# Nanobody design against a Nocardioidaceae glutathione S-transferase

The target is a protein from Nocardioidaceae annotated as a glutathione S-transferase, and the sequence used may cover just one domain.

Target sequence: MGEDQRVRIFHIATLADWTDAQASGAYTTSTRGVTLEEEGYLHASRADQWEGVRAAFYADVTEPLVLLEIETDLLDVPVVEERPAPDVTETFPHVYGALDPAAVVTVTPL

The binder is a 112-residue nanobody, numbered sequentially along its chain rather than by an antibody scheme.

Starting binder sequence: EVQLVESGGGLVQAGGSLRLSCVASGIRAGSLNVAWYRQPPGNERDWVATIYLPREYYADSVKGRFTVSRDNAKNTLYLQMNSLEPEDTATYYCWDKRRDIWGQGTLVTVSS

Folding the sequences together gives this model.
């Protein structure tokens, strides 16, 4: 097998937003309090990044959170690894469109 | 229409401090890709700092001296500049990467 094309990325969601997305068929929250329309993409994380995002960005959130594990092969929108700033080597995955709940393969309560 | 307006620039002695503001309008919530750049006289724009929550990133030349922050309720990005040096003299801009929009800039002059 050549390069492994099955890539997992992660997204922290409120349980409420995740529940709404399952009913509507589309998840559109980019990050805490910012929509896909406002940001232009959904923020996501690699496996080694999401704990830091939770600690820094979601530490004061009291409502239930879930970790969405997303199989990128199941997405019908581009996933692009982008640098947050010039001269920075770390990249973060950005999902350029609404997340189809069917692409979420694991939901872990946080 | 999205607009960015920088303010807070001025003349300051070396070793001094300034805080710059970048106020956004036409944007509802904070954007993770709004950044500070600067253009020294006669030179190209250079990246200074970016907030990409939960991270803050800084150019090496300003690390430890400048701090970027955000007030999402006001759609305002701040740049706190400490220990200013004459080499920090530039017009400072904020940039909305998503829309490729620049503000008009605010001039900072650091004198010896």
């Amino acid at each position: 097998m050549g390069e492994d094309q099955r890539v997992r990325i992660f997204h922290i969601a409120t349980l409420a937003d995740w529940t709404d997305a399952q009913a509507s068929g589309a998840y559109t929250t980019s990050t805490r309090g910012v929509t896909l329309e406002e940001e232009g993409y959904l923020h996501a994380s690699r496996a080694d990044q999401w704990e830091g995002v939770r600690a820094a960005f979601y530490a004061d959130v009291t409502e239930p959170l879930v970790l969405l594990e997303i199989e990128t092969d199941l997405l019908d929108v581009p996933v692009v690894e982008e640098r947050p700033a010039p001269d920075v080597t770390e990249t973060f995955p950005h999902v350029y469109g609404a997340l189809d709940p069917a692409a979420v393969v694991t939901v872990t309560p946080l | 229409e999205v607009q960015l307006v920088e303010s807070g620039g001025g003349l300051v002695q070396a070793g001094g401090s300034l805080r710059l503001s970048c106020v956004a309008s036409g944007i509802r919530a904070g954007s993770l890709n709004v950044a500070w750049y600067r253009q020294p006289p006669g030179n190209e724009r250079d990246w200074v700092a970016t907030i990409y929550l939960p991270r803050e990133y800084y150019a090496d030349s300003v690390k430890g001296r400048f701090t970027v922050s955000r007030d999402n309720a006001k759609n305002t990005l701040y740049l706190q500049m400490n220990s200013l040096e004459p080499e920090d003299t530039a017009t400072y801009y904020c940039w909305d990467k998503r829309r490729d929009i620049w503000g008009q800039g605010t001039l900072v002059t650091v004198s010896s």

The site on the target includes an acidic helical stretch (E37, E38, E39), a largely nonpolar helix face (V53, A56, F57) and the strand residues F92 and H94. Loops supply T31 to V34, G40, Y41, H43 and much of R83 to E90.

All structures and binding effects described here are predicted by computation, not measured. Each mutant is built on the best design so far and compared with it.

## P to G at position 54

The binder's P54, in CDR2, rests against target V53. With glycine here, the modelled interface improves greatly, and the mutation is carried forward.

G54 only grazes target A56 and F57, but the neighboring binder L53 gains contact with target H43 and V53. Removing the rigid proline ring probably lets the loop settle closer to the helix face.

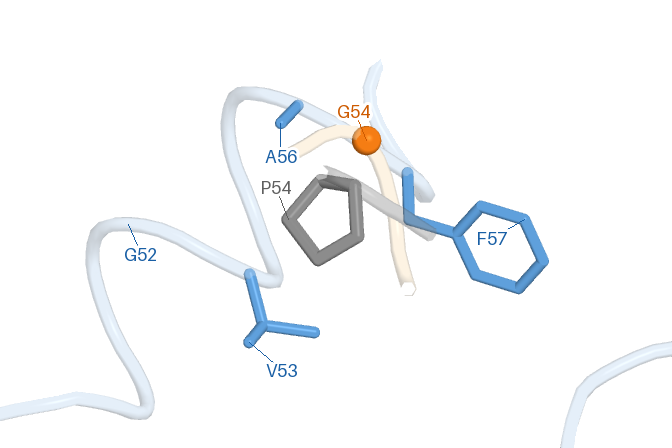
P to G at position 54 beside target V53, A56 and F57, with the old side chain gray, the new one orange and target residues blue. In every panel, a dashed line is a polar contact in that particular model; the description keeps to bonds found in a majority of the models.

## N to R at position 33 and Y to F at position 57

The binder's N33, in CDR1, only brushes target P84. Its Y57, in CDR2, lies against target P84, A85 and V88 and hydrogen-bonds to E90. The pair is computed to be unfavorable and is dropped.

Binder R33 reaches target E39. The phenylalanine keeps P84 and V88 but has no hydroxyl for E90, and binder R55 loses contact with target F92. Either mutation could be responsible.

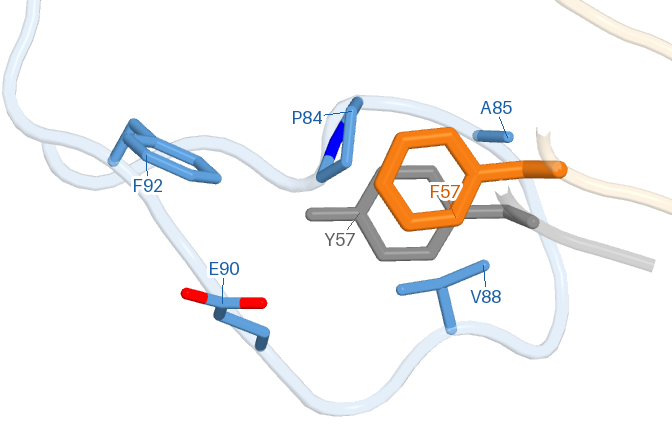
Y to F at position 57, with target P84, A85, V88 and E90.

## S to E at position 31

In CDR1, binder S31 makes only glancing contact with target V34 and E39. The mutant ranks about level with the best design so far and is not kept.

The glutamate just skims target G33 and V34, which suggests a peripheral position where a charge matters little.

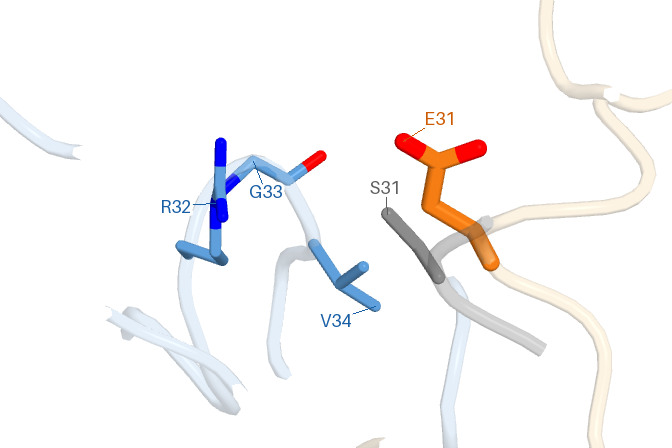
S to E at position 31, near target R32, G33 and V34.

## R to Y at position 28 and Y to W at position 52

Binder R28, in CDR1, hardly reaches target G33. Binder Y52, in CDR2, hydrogen-bonds to target H43 and H94 and nestles against H43, P84 and F92. This mutant ranks far worse and is discarded.

No reliable placement on the target emerges. Tryptophan is larger than tyrosine and lacks its hydroxyl, so it may fit poorly among the histidines, but the two mutations cannot be separated.

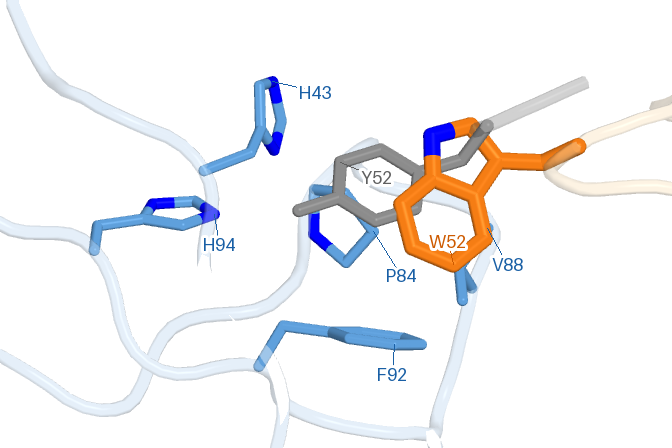
Y to W at position 52, with target H43, P84, F92 and H94.

## T to F at position 50 and L to Y at position 53

Within CDR2, binder T50 touches target A85, while L53 fits against target H43, V53 and F57. Predicted binding deteriorates sharply, so neither mutation stays.

The arrangement of the complex becomes uncertain. Both mutations put a large ring where a smaller side chain already meets the target, making crowding plausible at either position.

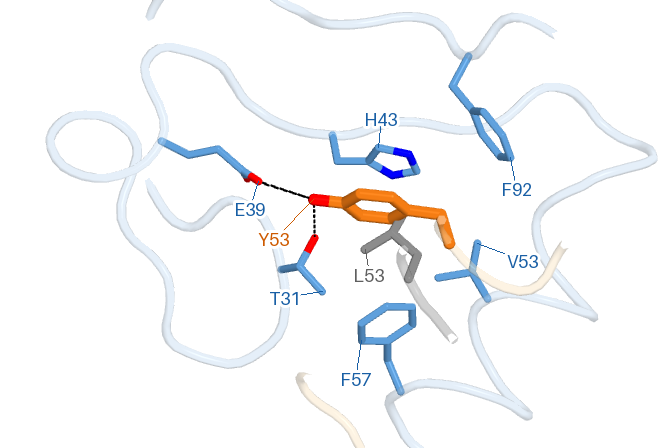
L to Y at position 53, with target T31, H43, V53 and F57.

## A to R at position 29 and L to E at position 32

Both positions are in CDR1, where binder A29 has no consistent partner and L32 only grazes target E39. Together the mutations are computed to be favorable, and both are carried forward.

Binder R29 lies along target R32 and hydrogen-bonds to its backbone, while binder E32 meets target T31, V34 and F57. Binder N33 gains a hydrogen bond to the target's P84 backbone and R98 reaches V34, though binder Y57 leaves A85. Each new side chain sits near a like charge on the target (R32 and E39, respectively), but the broader contact apparently outweighs any repulsion.

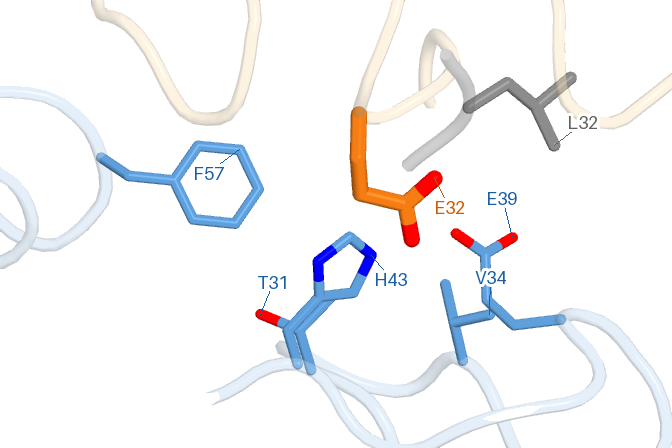
L to E at position 32, with target T31, V34, E39 and F57.

## N to D at position 33

Binder N33 now hydrogen-bonds to the backbone of target P84. With aspartate, the modelled interface deteriorates, and asparagine stays.

D33 is only loosely in touch with target E39, Y41 and P84. Aspartate cannot donate a hydrogen bond to a backbone carbonyl, and it brings negative charge near E39. A new salt bridge from binder R28 to target E38 seems not to compensate.

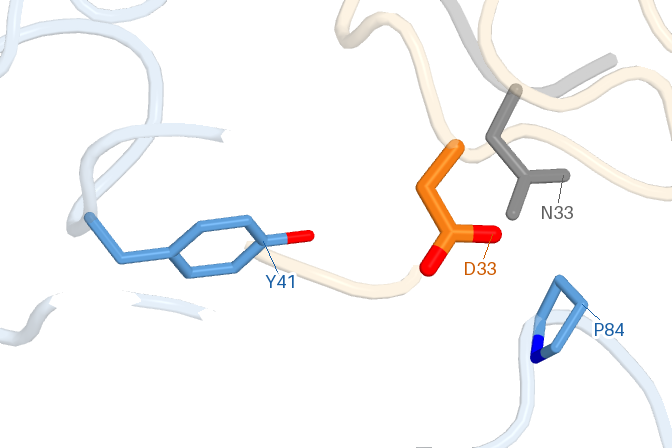
N to D at position 33, beside target Y41 and P84.

## Y to W at position 57

Binder Y57 covers target P84, V88 and E90 and hydrogen-bonds to E90. The computed effect is roughly neutral, and tyrosine is retained.

W57 gives up E90, keeps P84 and V88, and reaches target F92, while binder R28 gains a salt bridge to E38. The hydrogen bond to E90 thus looks replaceable, perhaps by additional ring contact.

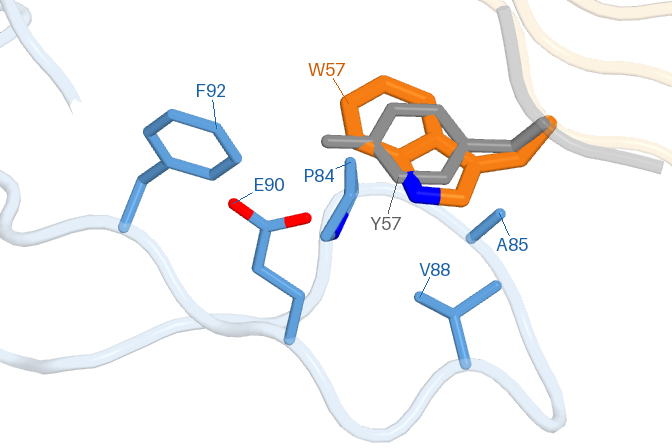
Y to W at position 57, with target P84, V88, E90 and F92.

## Y to V at position 52 and Y to F at position 57

Binder Y52 hydrogen-bonds to target H43 and H94, and Y57 to target E90, with both rings against P84. The double mutation is computed to be highly unfavorable and is left behind.

The nanobody has no well-defined position on the target. Losing both hydroxyls and one ring may remove too much of CDR2's hold.

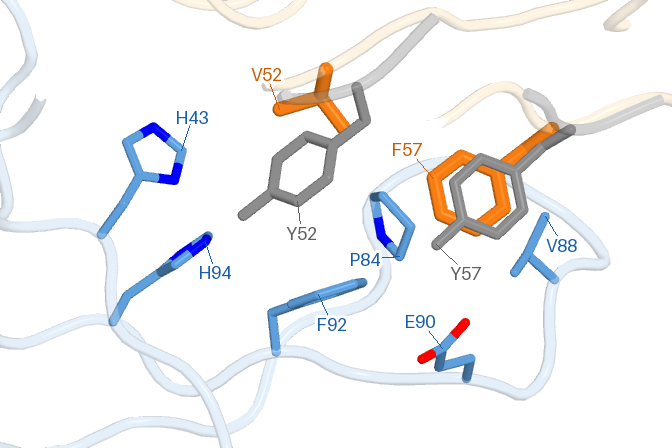
Y to V at position 52 and Y to F at position 57, with target H43, P84, E90 and H94.

## N to G at position 33 and L to F at position 53

Binder N33 bonds to the target's P84 backbone, and L53 sits against target H43, V53 and F57. The mutant ranks much worse and is not adopted.

The glycine makes no lasting contact. Binder F53 keeps the leucine's partners and adds target T31, and binder E32 gains a hydrogen bond to H43. The cost may come from the lost backbone bond, a looser CDR1 or the bulkier ring.

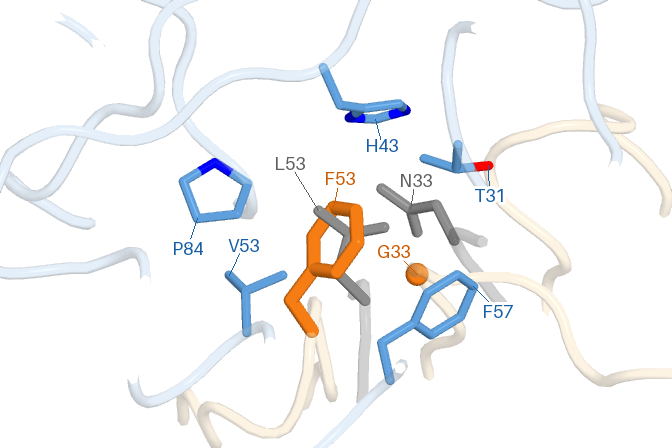
L to F at position 53 and N to G at position 33, with target H43, V53, F57 and P84.

## R to K at position 98

In CDR3, binder R98 leans on target V34 and E39 and forms a salt bridge with E39. Lysine ranks worse, so arginine remains.

K98 only skims target E38 and E39. Charge alone appears insufficient, probably because arginine's longer reach and flat, multi-donor tip suit this acidic patch.

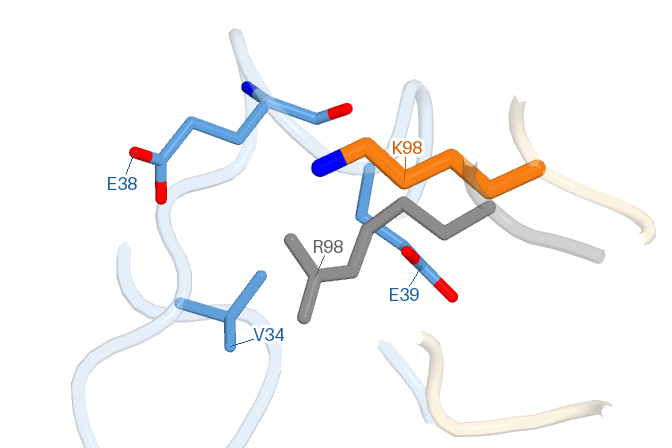
R to K at position 98, with target V34, E38 and E39.

## R to D at position 29 and Y to W at position 52

Binder R29 lies along target R32 and bonds to its backbone, while Y52 bonds to target H43 and H94. The modelled interface deteriorates severely, and both mutations are dropped.

D29 does not pair with target R32 despite the opposite charge, and only brushes target F57. W52 still meets H43, P84 and F92, but without the hydrogen bonds. Both positions lose polar contacts, so both may contribute.

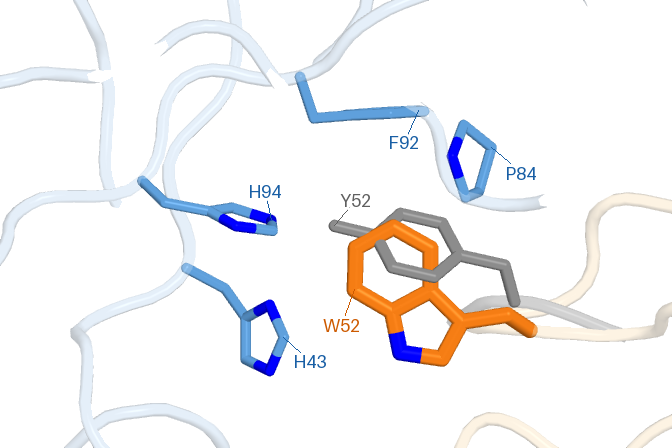
Y to W at position 52, among target H43, P84, F92 and H94.

## E to H at position 32 and G to M at position 54

Binder E32 contacts target T31, V34 and F57, close to the like charge of E39. Binder G54 lightly touches target A56 and F57. The pair is computed to be strongly unfavorable and is set aside.

Binder H32 meets target T31, V34 and E39, and M54 meets target F57. These contacts do not explain the loss, though methionine may undo the close approach that glycine allows.

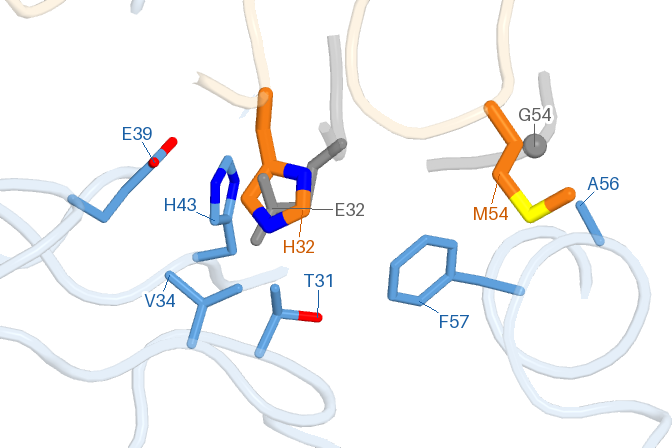
E to H at position 32 and G to M at position 54, with target T31, V34, E39 and F57.

## Y to G at position 57 and R to Y at position 98

Binder Y57 spans target P84, V88 and E90, and R98 forms its salt bridge with target E39. This combination ranks far below the best design so far and goes no further.

No dependable binding geometry is predicted. Removing a ring from CDR2 and a charge from CDR3 likely weakens separate parts of the interface at once.

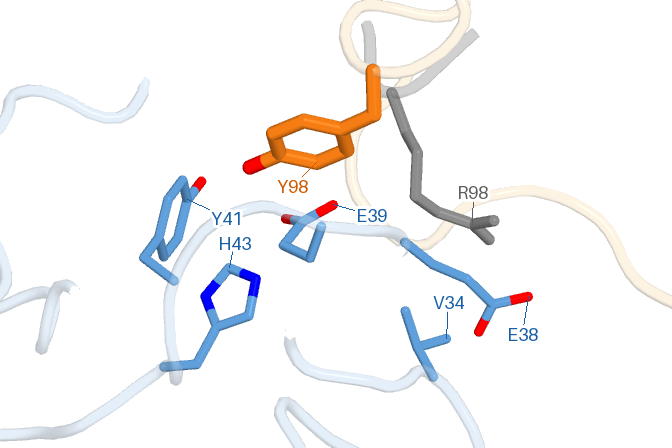
R to Y at position 98, with the mutant laid onto the earlier design's pose near target V34, E38 and E39.

## Y to H at position 52

Binder Y52 bonds to target H43 and H94, with its ring against H43, P84 and F92. Predicted binding deteriorates greatly with histidine, and tyrosine stays.

Binder H52 keeps P84 and F92 but loses both target histidines. It is aromatic and polar, yet probably too short to reach where the tyrosine hydroxyl does.

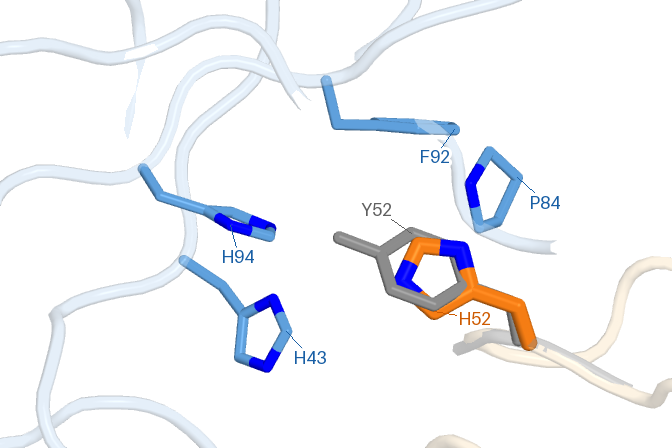
Y to H at position 52, with target H43, P84, F92 and H94.

## G to L at position 30 and R to L at position 55

Binder G30, in CDR1, has no regular target contact. Binder R55, in CDR2, forms a salt bridge with target E90 and touches F92. The modelled interface improves, and both mutations are carried forward.

L30 also stays clear of the target, while L55 trades the salt bridge for nonpolar contact with target A56 and F92. Binder R28 gains a salt bridge to target E38 and a hydrogen bond to the G33 backbone, and R29 reaches V34. Leucine may suit the surface by F92, or L30 may reshape CDR1, and their shares are unknown.

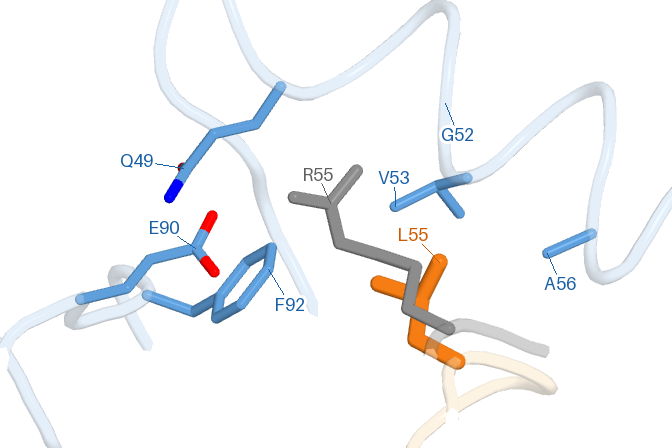
R to L at position 55, with target A56, E90 and F92.

## T to L at position 50 and Y to F at position 52

Binder T50 touches target A85, and Y52 contacts target H43, P84, F92 and H94, bonding to both histidines. The mutant ranks far worse and is discarded.

L50 meets P84 instead of A85. F52 keeps H43, P84 and F92 but cannot form the hydrogen bonds, and binder R28 loses its links to target G33 and E38. The missing hydroxyl is a likely cause, though L50 may contribute.

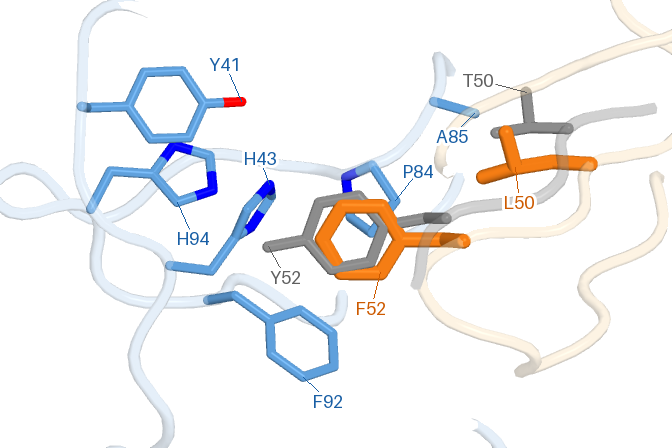
Y to F at position 52 and T to L at position 50, with target H43, P84, A85 and H94.

## Y to A at position 52

Here binder Y52, set among target H43, P84, F92 and H94, is mutated alone. Alanine is computed to be unfavorable and is not kept.

A52 scarcely reaches P84, so both the hydrogen bonds and the ring contacts are gone. Binder E32 gains contact with target T31 and H43, which may soften the loss. The contacts do not establish why alanine costs less than histidine, which was tried in an earlier design.

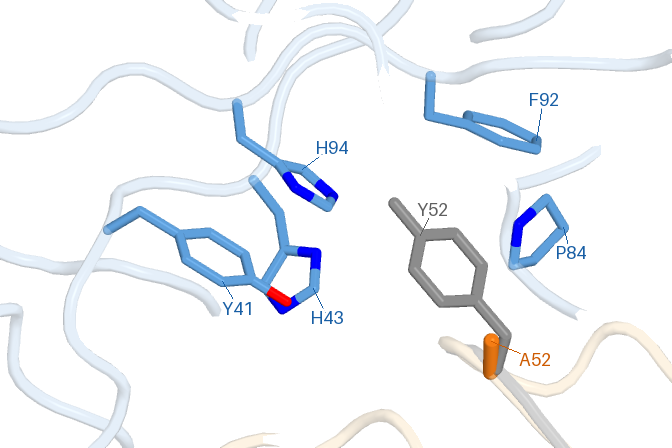
Y to A at position 52, with target H43, P84, F92 and H94.

## The resulting design

The best design overall carries A to R at position 29, G to L at position 30, L to E at position 32, P to G at position 54 and R to L at position 55. It ranks far better than the start, and its interface is predicted with confidence.

Final binder sequence: EVQLVESGGGLVQAGGSLRLSCVASGIRRLSENVAWYRQPPGNERDWVATIYLGLEYYADSVKGRFTVSRDNAKNTLYLQMNSLEPEDTATYYCWDKRRDIWGQGTLVTVSS

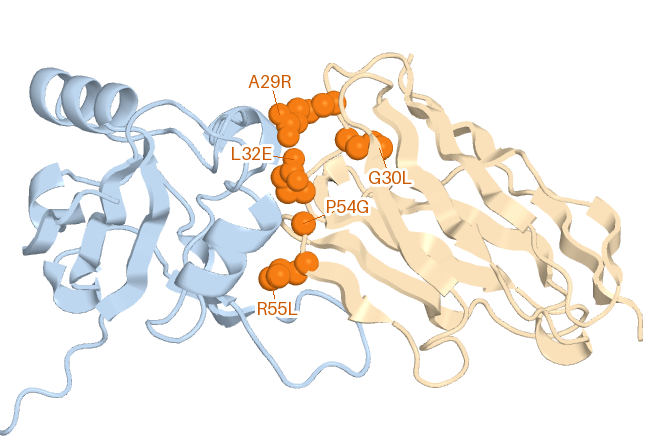
The whole final complex, with the target pale blue, the binder pale orange and side chains that differ from the start as orange spheres.

## What this target wants from a binder

Most clearly, the predictions favor tyrosine at binder position 52, with its ring against target P84 and F92 and its hydroxyl reaching H43 and H94. Every mutant replacing it ranks worse. Around it they favor glycine at 54, leucines at 53 and 55 facing the nonpolar surface of target A56, F57 and F92, and a large aromatic at 57 over P84 and V88. Binder W47 and T50 cover target A85.

In the other loops, the predictions favor asparagine at binder position 33 as a donor to the target's P84 backbone, and arginine at 98 beside target E39. Binder R28 pairs with target E38, while R29 and E32, favorable as a pair, extend CDR1's contact.

The predictions argue against proline at binder position 54, aspartate at 33 and lysine at 98. Bulkier residues at 50, 53 and 54 also warrant caution, although they appear only in double mutants. Charge pairing alone is a poor guide here, since the modelled interface improves in one mutant that brings like charges together and in another that gives up a salt bridge.